# Design review: a minibinder against a Herpetosiphon cysteine methyltransferase

The target is a cysteine methyltransferase from Herpetosiphon, or possibly one domain of it. The site consists of its C-terminal strand and the loops and helices beside it.

Target sequence: MQQLTVEQVATPIGDVVIISSPQGVVYLDFGDNQARCQRLLSQRYGSFELIPTAQSDLSAAVAHYFAGDLAALDPIKVDLAGSEFQRKVWLSLREIGVGQTMSYGQLAAKVGTPSAARAIGMTNGLNPISLVLPCHRVIGANKSLTGYAGGLERKRWLLRHEGAQFKDLPKQTSFELV

Starting binder sequence: EIEKKIEIYEDKKGNQTLAVIYNFKVKGKKYRLTVFYFFEGKVTEEDIPIYAPDAKEELEEIIKKLN

The predicted pose of the binder on its target:
Amino acid sequence: MQQLTVEQVATPIGDVVIISSPQGVVYLDFGDNQARCQRLLSQRYGSFELIPTAQSDLSAAVAHYFAGDLAALDPIKVDLAGSEFQRKVWLSLREIGVGQTMSYGQLAAKVGTPSAARAIGMTNGLNPISLVLPCHRVIGANKSLTGYAGGLERKRWLLRHEGAQFKDLPKQTSFELV
Amino acid sequence: EIEKKIEIYEDKKGNQTLAVIYNFKVKGKKYRLTVFYFFEGKVTEEDIPIYAPDAKEELEEIIKKLN
């Protein structure tokens, strides 16, 4: 039975849940992704227990990031599992600077597998530590905004917060009584 | 009682549109909601599971308003 600490911090785009081991952050995501949290932690630990804790320097760093201190997350230590490929991809995300973006193909080339953009996209979607490992900075080759586990509205918000350049995909809704 | 369908359309320039289609009933009436995402280029298999949750949020808002 793995014991992990959990803390929560309010942000302008939803509460963030931070889950840690003694070695560092193991999970960070928005609180409305509980099924994803359970799935990812169960895959890593089998059985685990979340022990609520008071807000720490981790919560403060997240709050500072949302308040405009865009480098506040840089010193946060992470505790990653996954394959060597997955860890290489996730750690390479931190090399994408605030205000910058990278395409899936560029990230594939950076990690030494330039033909593997699809595998990069899948691995990016499995990122257990949002914000700190900035998967929101990976976008389409034409700077188009693509999906994000926290939702496209949050991805758009984060990129705008960071001053990054991107193109929103045009969207249209049709609603009819049949 | 919600039916979900995914369709991909292509224009003359080769640009594709991903359509997420919901057929559903509220208070005995049948509705269709379609959310279109307009790509410059092709839709990939990676895009579908990313945009389907976004379209579901649209569905949930509409069902809330109809009730």

All structures and changes in binding described here are computed, not measured. The binder has 67 residues, so any number above that belongs to the target.

At the start, the binder's third strand pairs with target residues P170 to V178 through backbone hydrogen bonds. Binder Y31, L33, I62 and L66 gather around target F175, while D54 and E58 on the binder's helix form salt bridges with target K171. Each mutant is made from the current lead, the best design up to that point.

## 1. K30E, R32K and F36N

On the third strand, K30, R32 and F36 make backbone bonds with target V178, E176 and Q172, respectively. R32 also forms a salt bridge with E176 and touches V178, and F36 rests against Q172. The predicted result: no real change in binding, so the starting design remains the lead.

Only the backbone bonds survive at these positions, while binder E58 gains contact with target T173. The pairing may matter more here than the side chains.

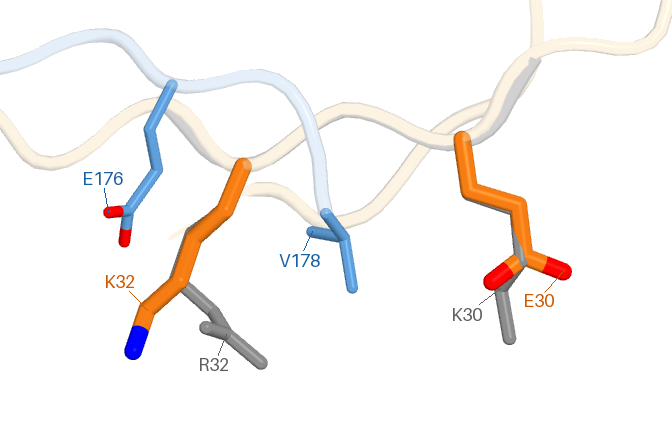
R32K and K30E beside target E176 and V178, with old side chains gray, new ones orange and target residues blue. In every panel, a dashed line is a polar contact in that particular model; the text counts only contacts that most of the models share.

## 2. F36A and D47W

F36 lies against target Q172, while helix residue D47 has no consistent partner. The pair is predicted to be roughly neutral for binding and is not kept. The mutant cannot be placed reliably on the target, so its contacts are unknown.

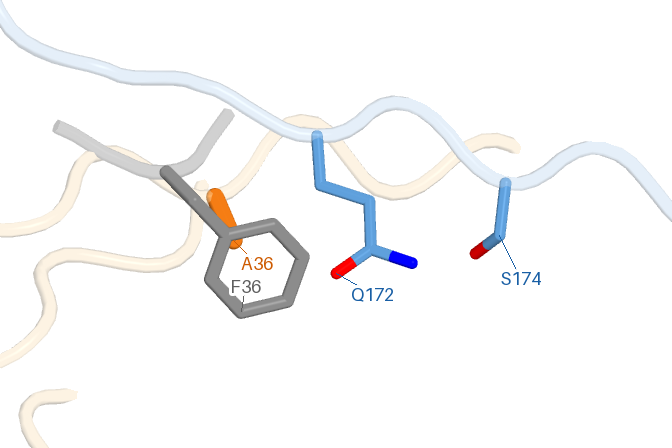
F36A with target Q172 and S174.

## 3. D54E

Helix residue D54 forms a salt bridge with target K171. With the longer acid, predicted affinity is about maintained, and the lead stands.

E54 keeps the bridge and reaches target L152, but binder V35 and F36 lose their packing against K171 and Q172. These effects may cancel.

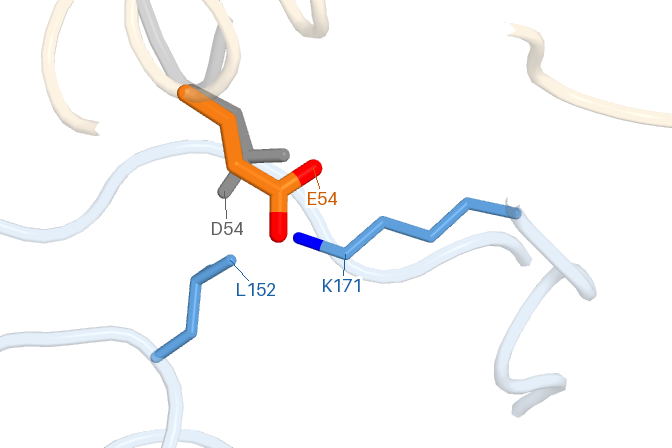
D54E with target L152 and K171.

## 4. K30V

Strand residue K30 meets target V178 only through its backbone. The modelled outcome: essentially unchanged binding, and no new lead. Valine keeps the bond and adds hydrophobic contact with V178, which appears to be worth little at the tip of the target chain.

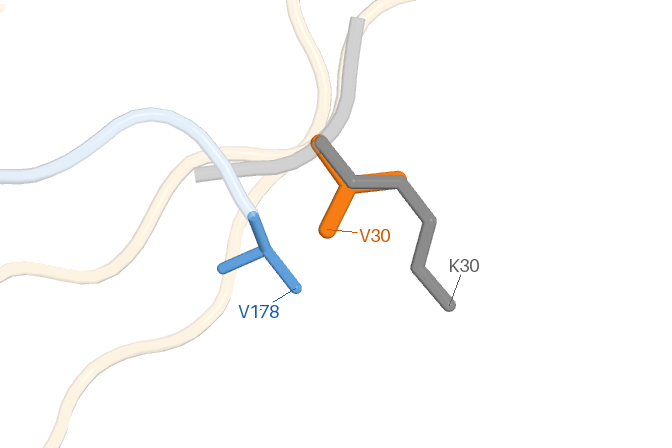
K30V beside target V178.

## 5. F36K

F36 engages target Q172 through both backbone and ring. Lysine here is predicted to benefit binding, and this mutant becomes the current lead.

K36 keeps only the backbone bond, the binder shifts, and its E58 settles against target T173. Mutant 1 also lost the ring and gained that contact without improving, so neither change explains the result. The positive charge or the shifted pose may contribute.

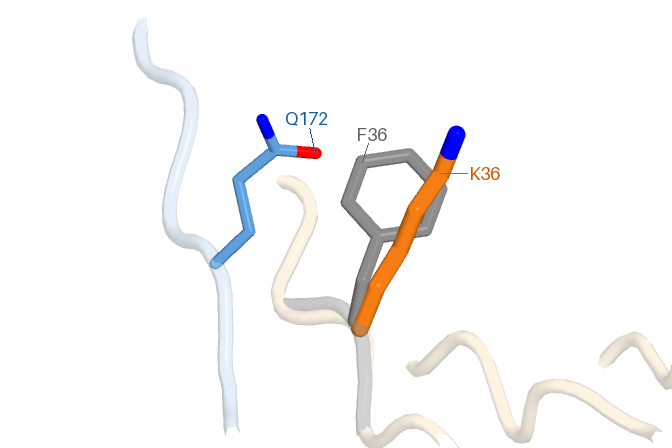
F36K beside target Q172.

## 6. Y31K and P53Y

Strand residue Y31 covers target F175 and L177, while helix residue P53 makes no lasting contact. Predicted affinity decreases relative to the current lead, and both mutations are dropped.

No dependable pose emerges. Putting a charge in place of a ring beside two hydrophobic residues is a plausible cause, though P53Y could share the blame.

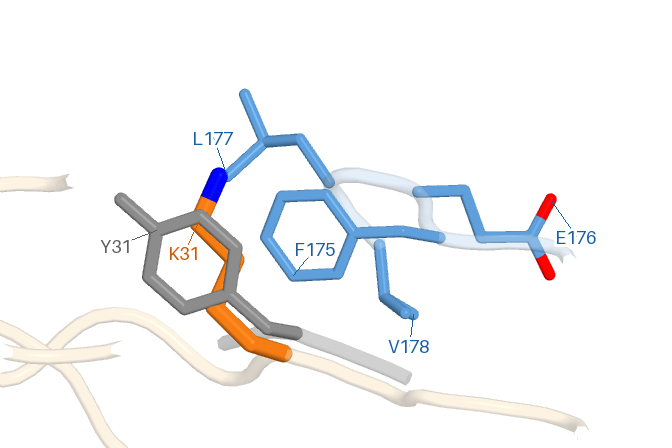
Y31K laid onto the earlier pose, with target F175, E176, L177 and V178.

## 7. Y51L and E58K

In the lead's helix, Y51 touches target K167 and L169 and hydrogen-bonds to the D168 backbone. E58 forms a salt bridge with K171 and a hydrogen bond with T173. The prediction: a worse binder, which is set aside.

L51 retains only L169, and K58 merely rests against T173. The lost polar bonds probably count, as may a positive charge near K171, but the two mutations cannot be separated.

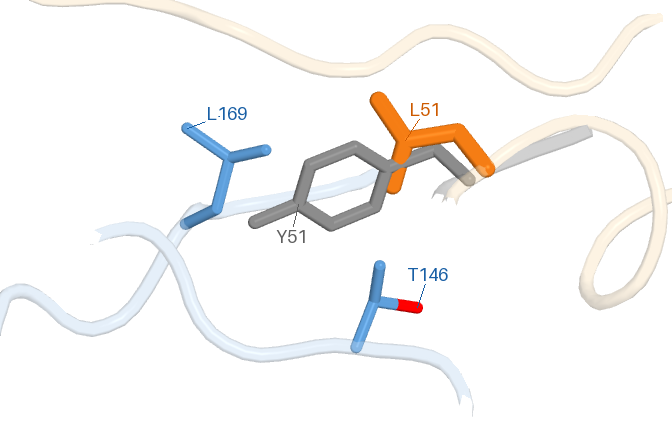
Y51L with target T146 and L169.

## 8. Y37D and L66F

Strand residue Y37 lies along target K171, and L66, at the helix's end, touches F175. Together the mutations are expected to be severely detrimental to binding, and the lead is unchanged.

The mutant's placement is uncertain. Aspartate suits strands poorly and cannot cover lysine's hydrocarbon stem as a ring does, while phenylalanine might crowd F175. Either could be responsible.

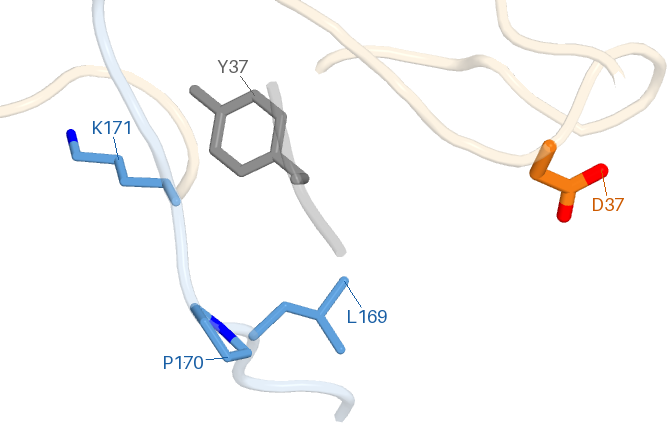
Y37D laid onto the earlier pose, with target L169, P170 and K171.

## 9. K42W, I50T and D54E

Loop residue K42 has no regular partner. In the helix, I50 grazes target G140, and D54 touches L152 and pairs with K171. Computed affinity increases, and all three mutations enter the lead.

The pose shifts, and W42 lies against target Y104, A117, R118 and G121. T50 contacts G147 and L152 and hydrogen-bonds to the Y148 backbone, while E54 only brushes L152, R156 and K171. Binder E40, T44 and E46 gain packing against target N142, Y104 and G125, respectively. Since D54E alone was neutral earlier, the broad tryptophan ring and the small polar threonine are the likelier contributors, extending the interface beyond the strand.

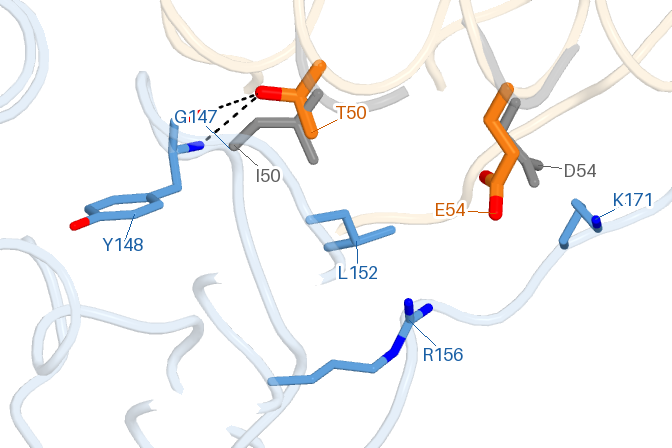
I50T and D54E with target G147, Y148, L152, R156 and K171.

## 10. Q16E, R32Y and E40D

Q16, on the second strand, skims target R118. R32 pairs with E176 and touches V178, and loop residue E40 hydrogen-bonds to N142 and rests against it. The computed verdict: a much worse binder, not carried forward.

Without a reliable pose, the cause is open. The shorter D40 may fail to reach N142, or tyrosine may fit poorly at position 32.

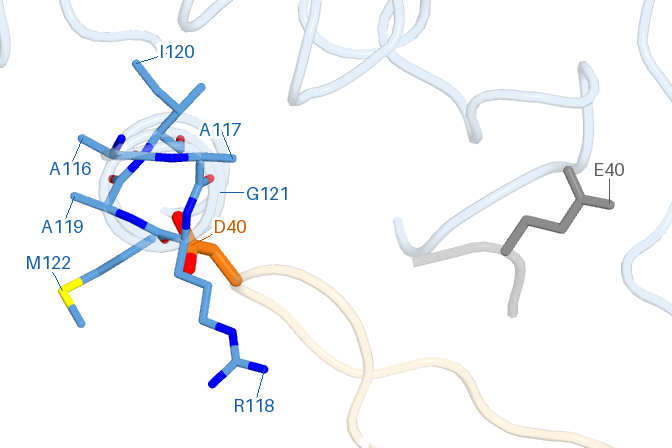
E40D laid onto the earlier pose, with target residues A116 through M122.

## 11. L33Q, F38V and E46D

On the strand, L33 touches target F175, and F38 spans P170 to Q172 with a backbone bond to P170. Helix residue E46 meets G125 and G147. This set is predicted to harm binding greatly and is discarded.

The model finds no convincing pose. Each mutation shortens a packing side chain or makes it polar, so several parts of the interface may weaken together.

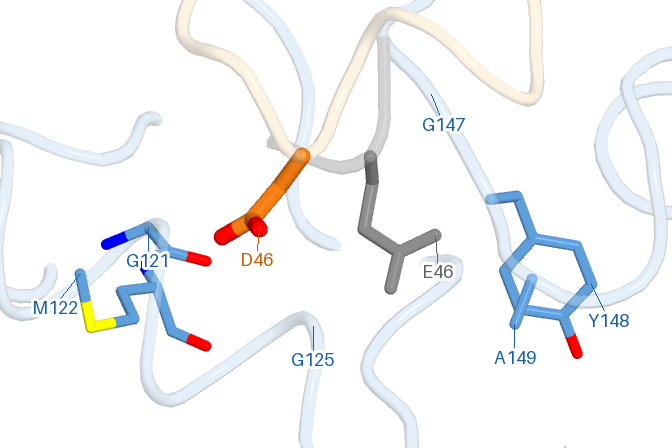
E46D laid onto the earlier pose, with target G121, M122, G125 and G147 through A149.

## 12. E1S and V35I

Terminal E1 has no stable target contact, and strand residue V35 touches K171. Modelled affinity falls, so the current lead stays.

S1 remains uninvolved, and I35 makes only glancing contact with K171 through T173. Binder T44 and E46 lose their packing against target Y104 and G147. The extra bulk at position 35 may disturb the binder's seating, though it is not tested alone.

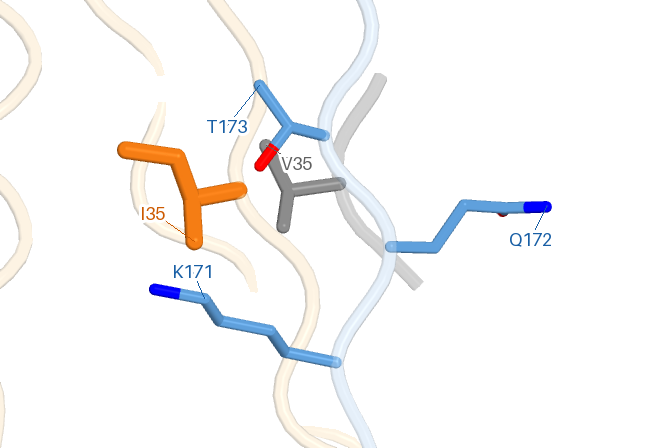
V35I with target K171, Q172 and T173.

## 13. K13F

K13 sits in a binder loop without persistent target contact. The predicted result: a weaker binder, which is not kept. F13 finds no partner either, so the contacts do not explain the loss. An exposed hydrophobic ring may suit this loop poorly.

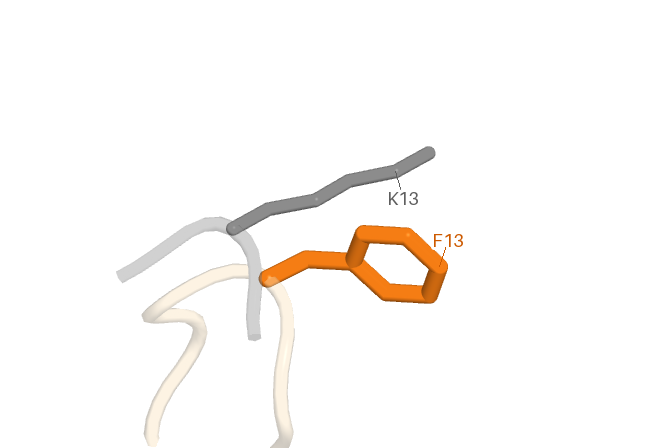
K13F, with no target residue close enough to draw.

## 14. P53K and E61A

Neither P53 nor E61, both in the helix, engages the target consistently. The pair is predicted to be beneficial for binding and joins the lead.

The contacts offer no explanation: A61 has none, K53 approaches the like-charged target R154, and binder V35 loses its contact with K171. Removing proline and adding alanine may instead stabilize the helix.

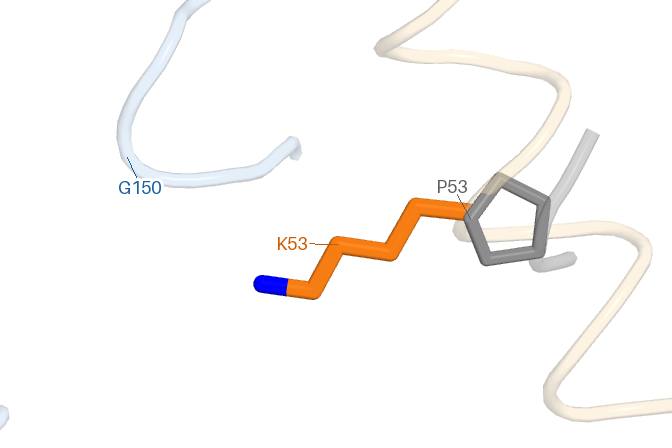
P53K near target G150.

## 15. P49E and L66H

Helix residue P49 has no settled partner, and L66 now only brushes target F175. Predicted affinity rises over the current lead, and both mutations are carried forward.

E49 stays out of the interface, while H66 packs against F175. That ring contact could help, as could removing another helix proline, and their shares are unresolved.

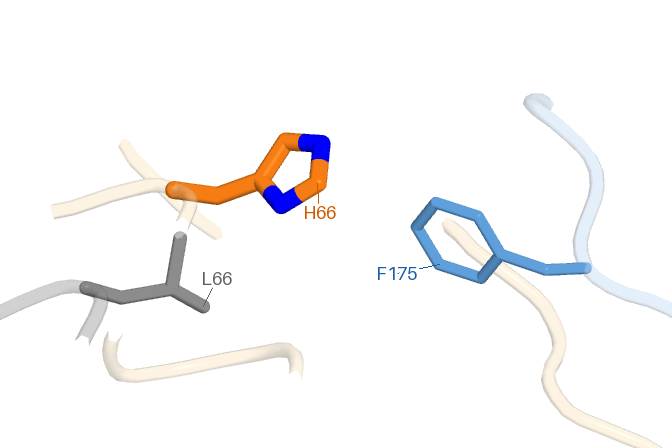
L66H beside target F175.

## 16. E10K, F24Y and F38Y

E10, on the first strand, has no regular target contact. F24, on the second, touches F175, and F38 lies across P170 to Q172. The modelled outcome: a poorer binder, leaving the lead in place.

K10 gains no partner, both tyrosines preserve the old contacts, and Y38 adds a hydrogen bond to Q172, so the contacts do not account for the decline. Partly burying a hydroxyl, or reversing the charge at position 10, may be costly.

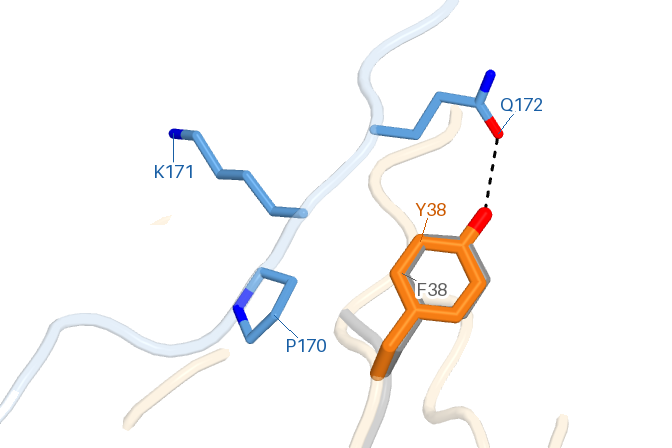
F38Y with target P170, K171 and Q172.

## 17. R32Y, E46H and Y51T

R32 forms its salt bridge with target E176. E46 lies against G147 and Y148 and bonds to the A149 backbone, while Y51 touches L152 and L169 and bonds to the L145 backbone. The combination is expected to be strongly detrimental to binding and is rejected.

Y32 keeps the strand pairing but loses the bridge, H46 retains E46's contacts and adds others, and T51 loses the hydrogen bond and scarcely reaches either leucine. New contacts from binder K30 to V178 and E54 to K171 do not compensate. Losing Y51 is a plausible cause, consistent with mutant 7. R32Y also appears in mutant 10 and remains suspect, although mutant 1 tolerated losing the same bridge.

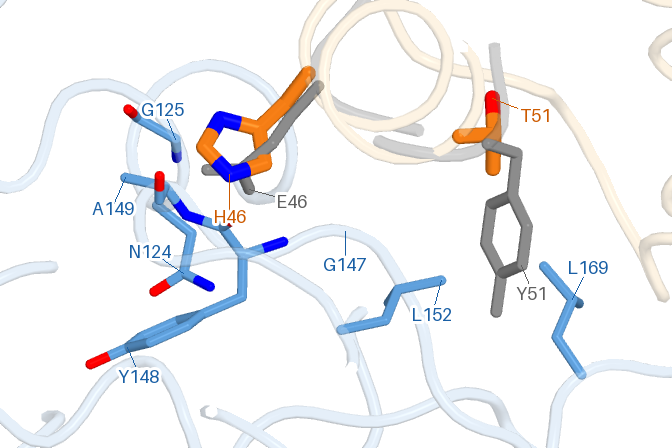
E46H and Y51T with target N124, G125, G147 through A149, L152 and L169.

## The resulting design

The best design is mutant 15, predicted to bind far better than the start, with a confidently modelled interface. It carries F36K, K42W, P49E, I50T, P53K, D54E, E61A and L66H.

Final binder sequence: EIEKKIEIYEDKKGNQTLAVIYNFKVKGKKYRLTVKYFFEGWVTEEDIETYAKEAKEELEAIIKKHN

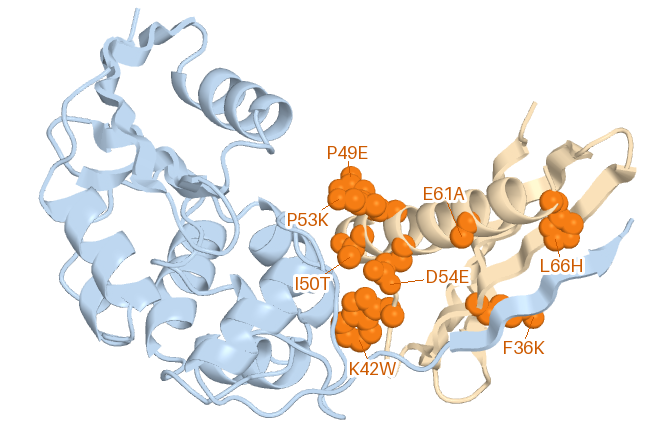
The whole final complex, with the target pale blue, the binder pale orange and side chains that differ from the start as orange spheres.

## What this target wants

The predictions favor a binder strand paired with target P170 to V178. Binder positions 30 and 36 tolerate some variety, with lysine preferred at 36. Target F175 is best surrounded by rings and hydrophobic side chains, here F24, Y31, L33, I62 and H66. Target L169 to Q172 suits the aromatic Y37, F38 and F39, with an acid at binder position 58 for K171 and T173.

Beyond the strand, the favored design places a large ring at position 42 against target A117 and R118, and glutamate at 40 against N142. Binder E46, D47, T50 and Y51 hydrogen-bond to the backbone of the target's L145 to A149 loop, with Y51 also reaching L152 and L169. The helix fares better without prolines at 49 and 53.

The predictions argue against replacing the rings at 31 or 37 with charges, shortening residues 38, 40, 46 or 51, making 33 polar, or reversing the charge at 58. Tyrosine at 24, 32 or 38, isoleucine at 35 and phenylalanine at 13 also warrant caution. Apart from F36K and K13F, the predicted gains and losses all come from combined mutations, so most preferences at single positions remain inferences.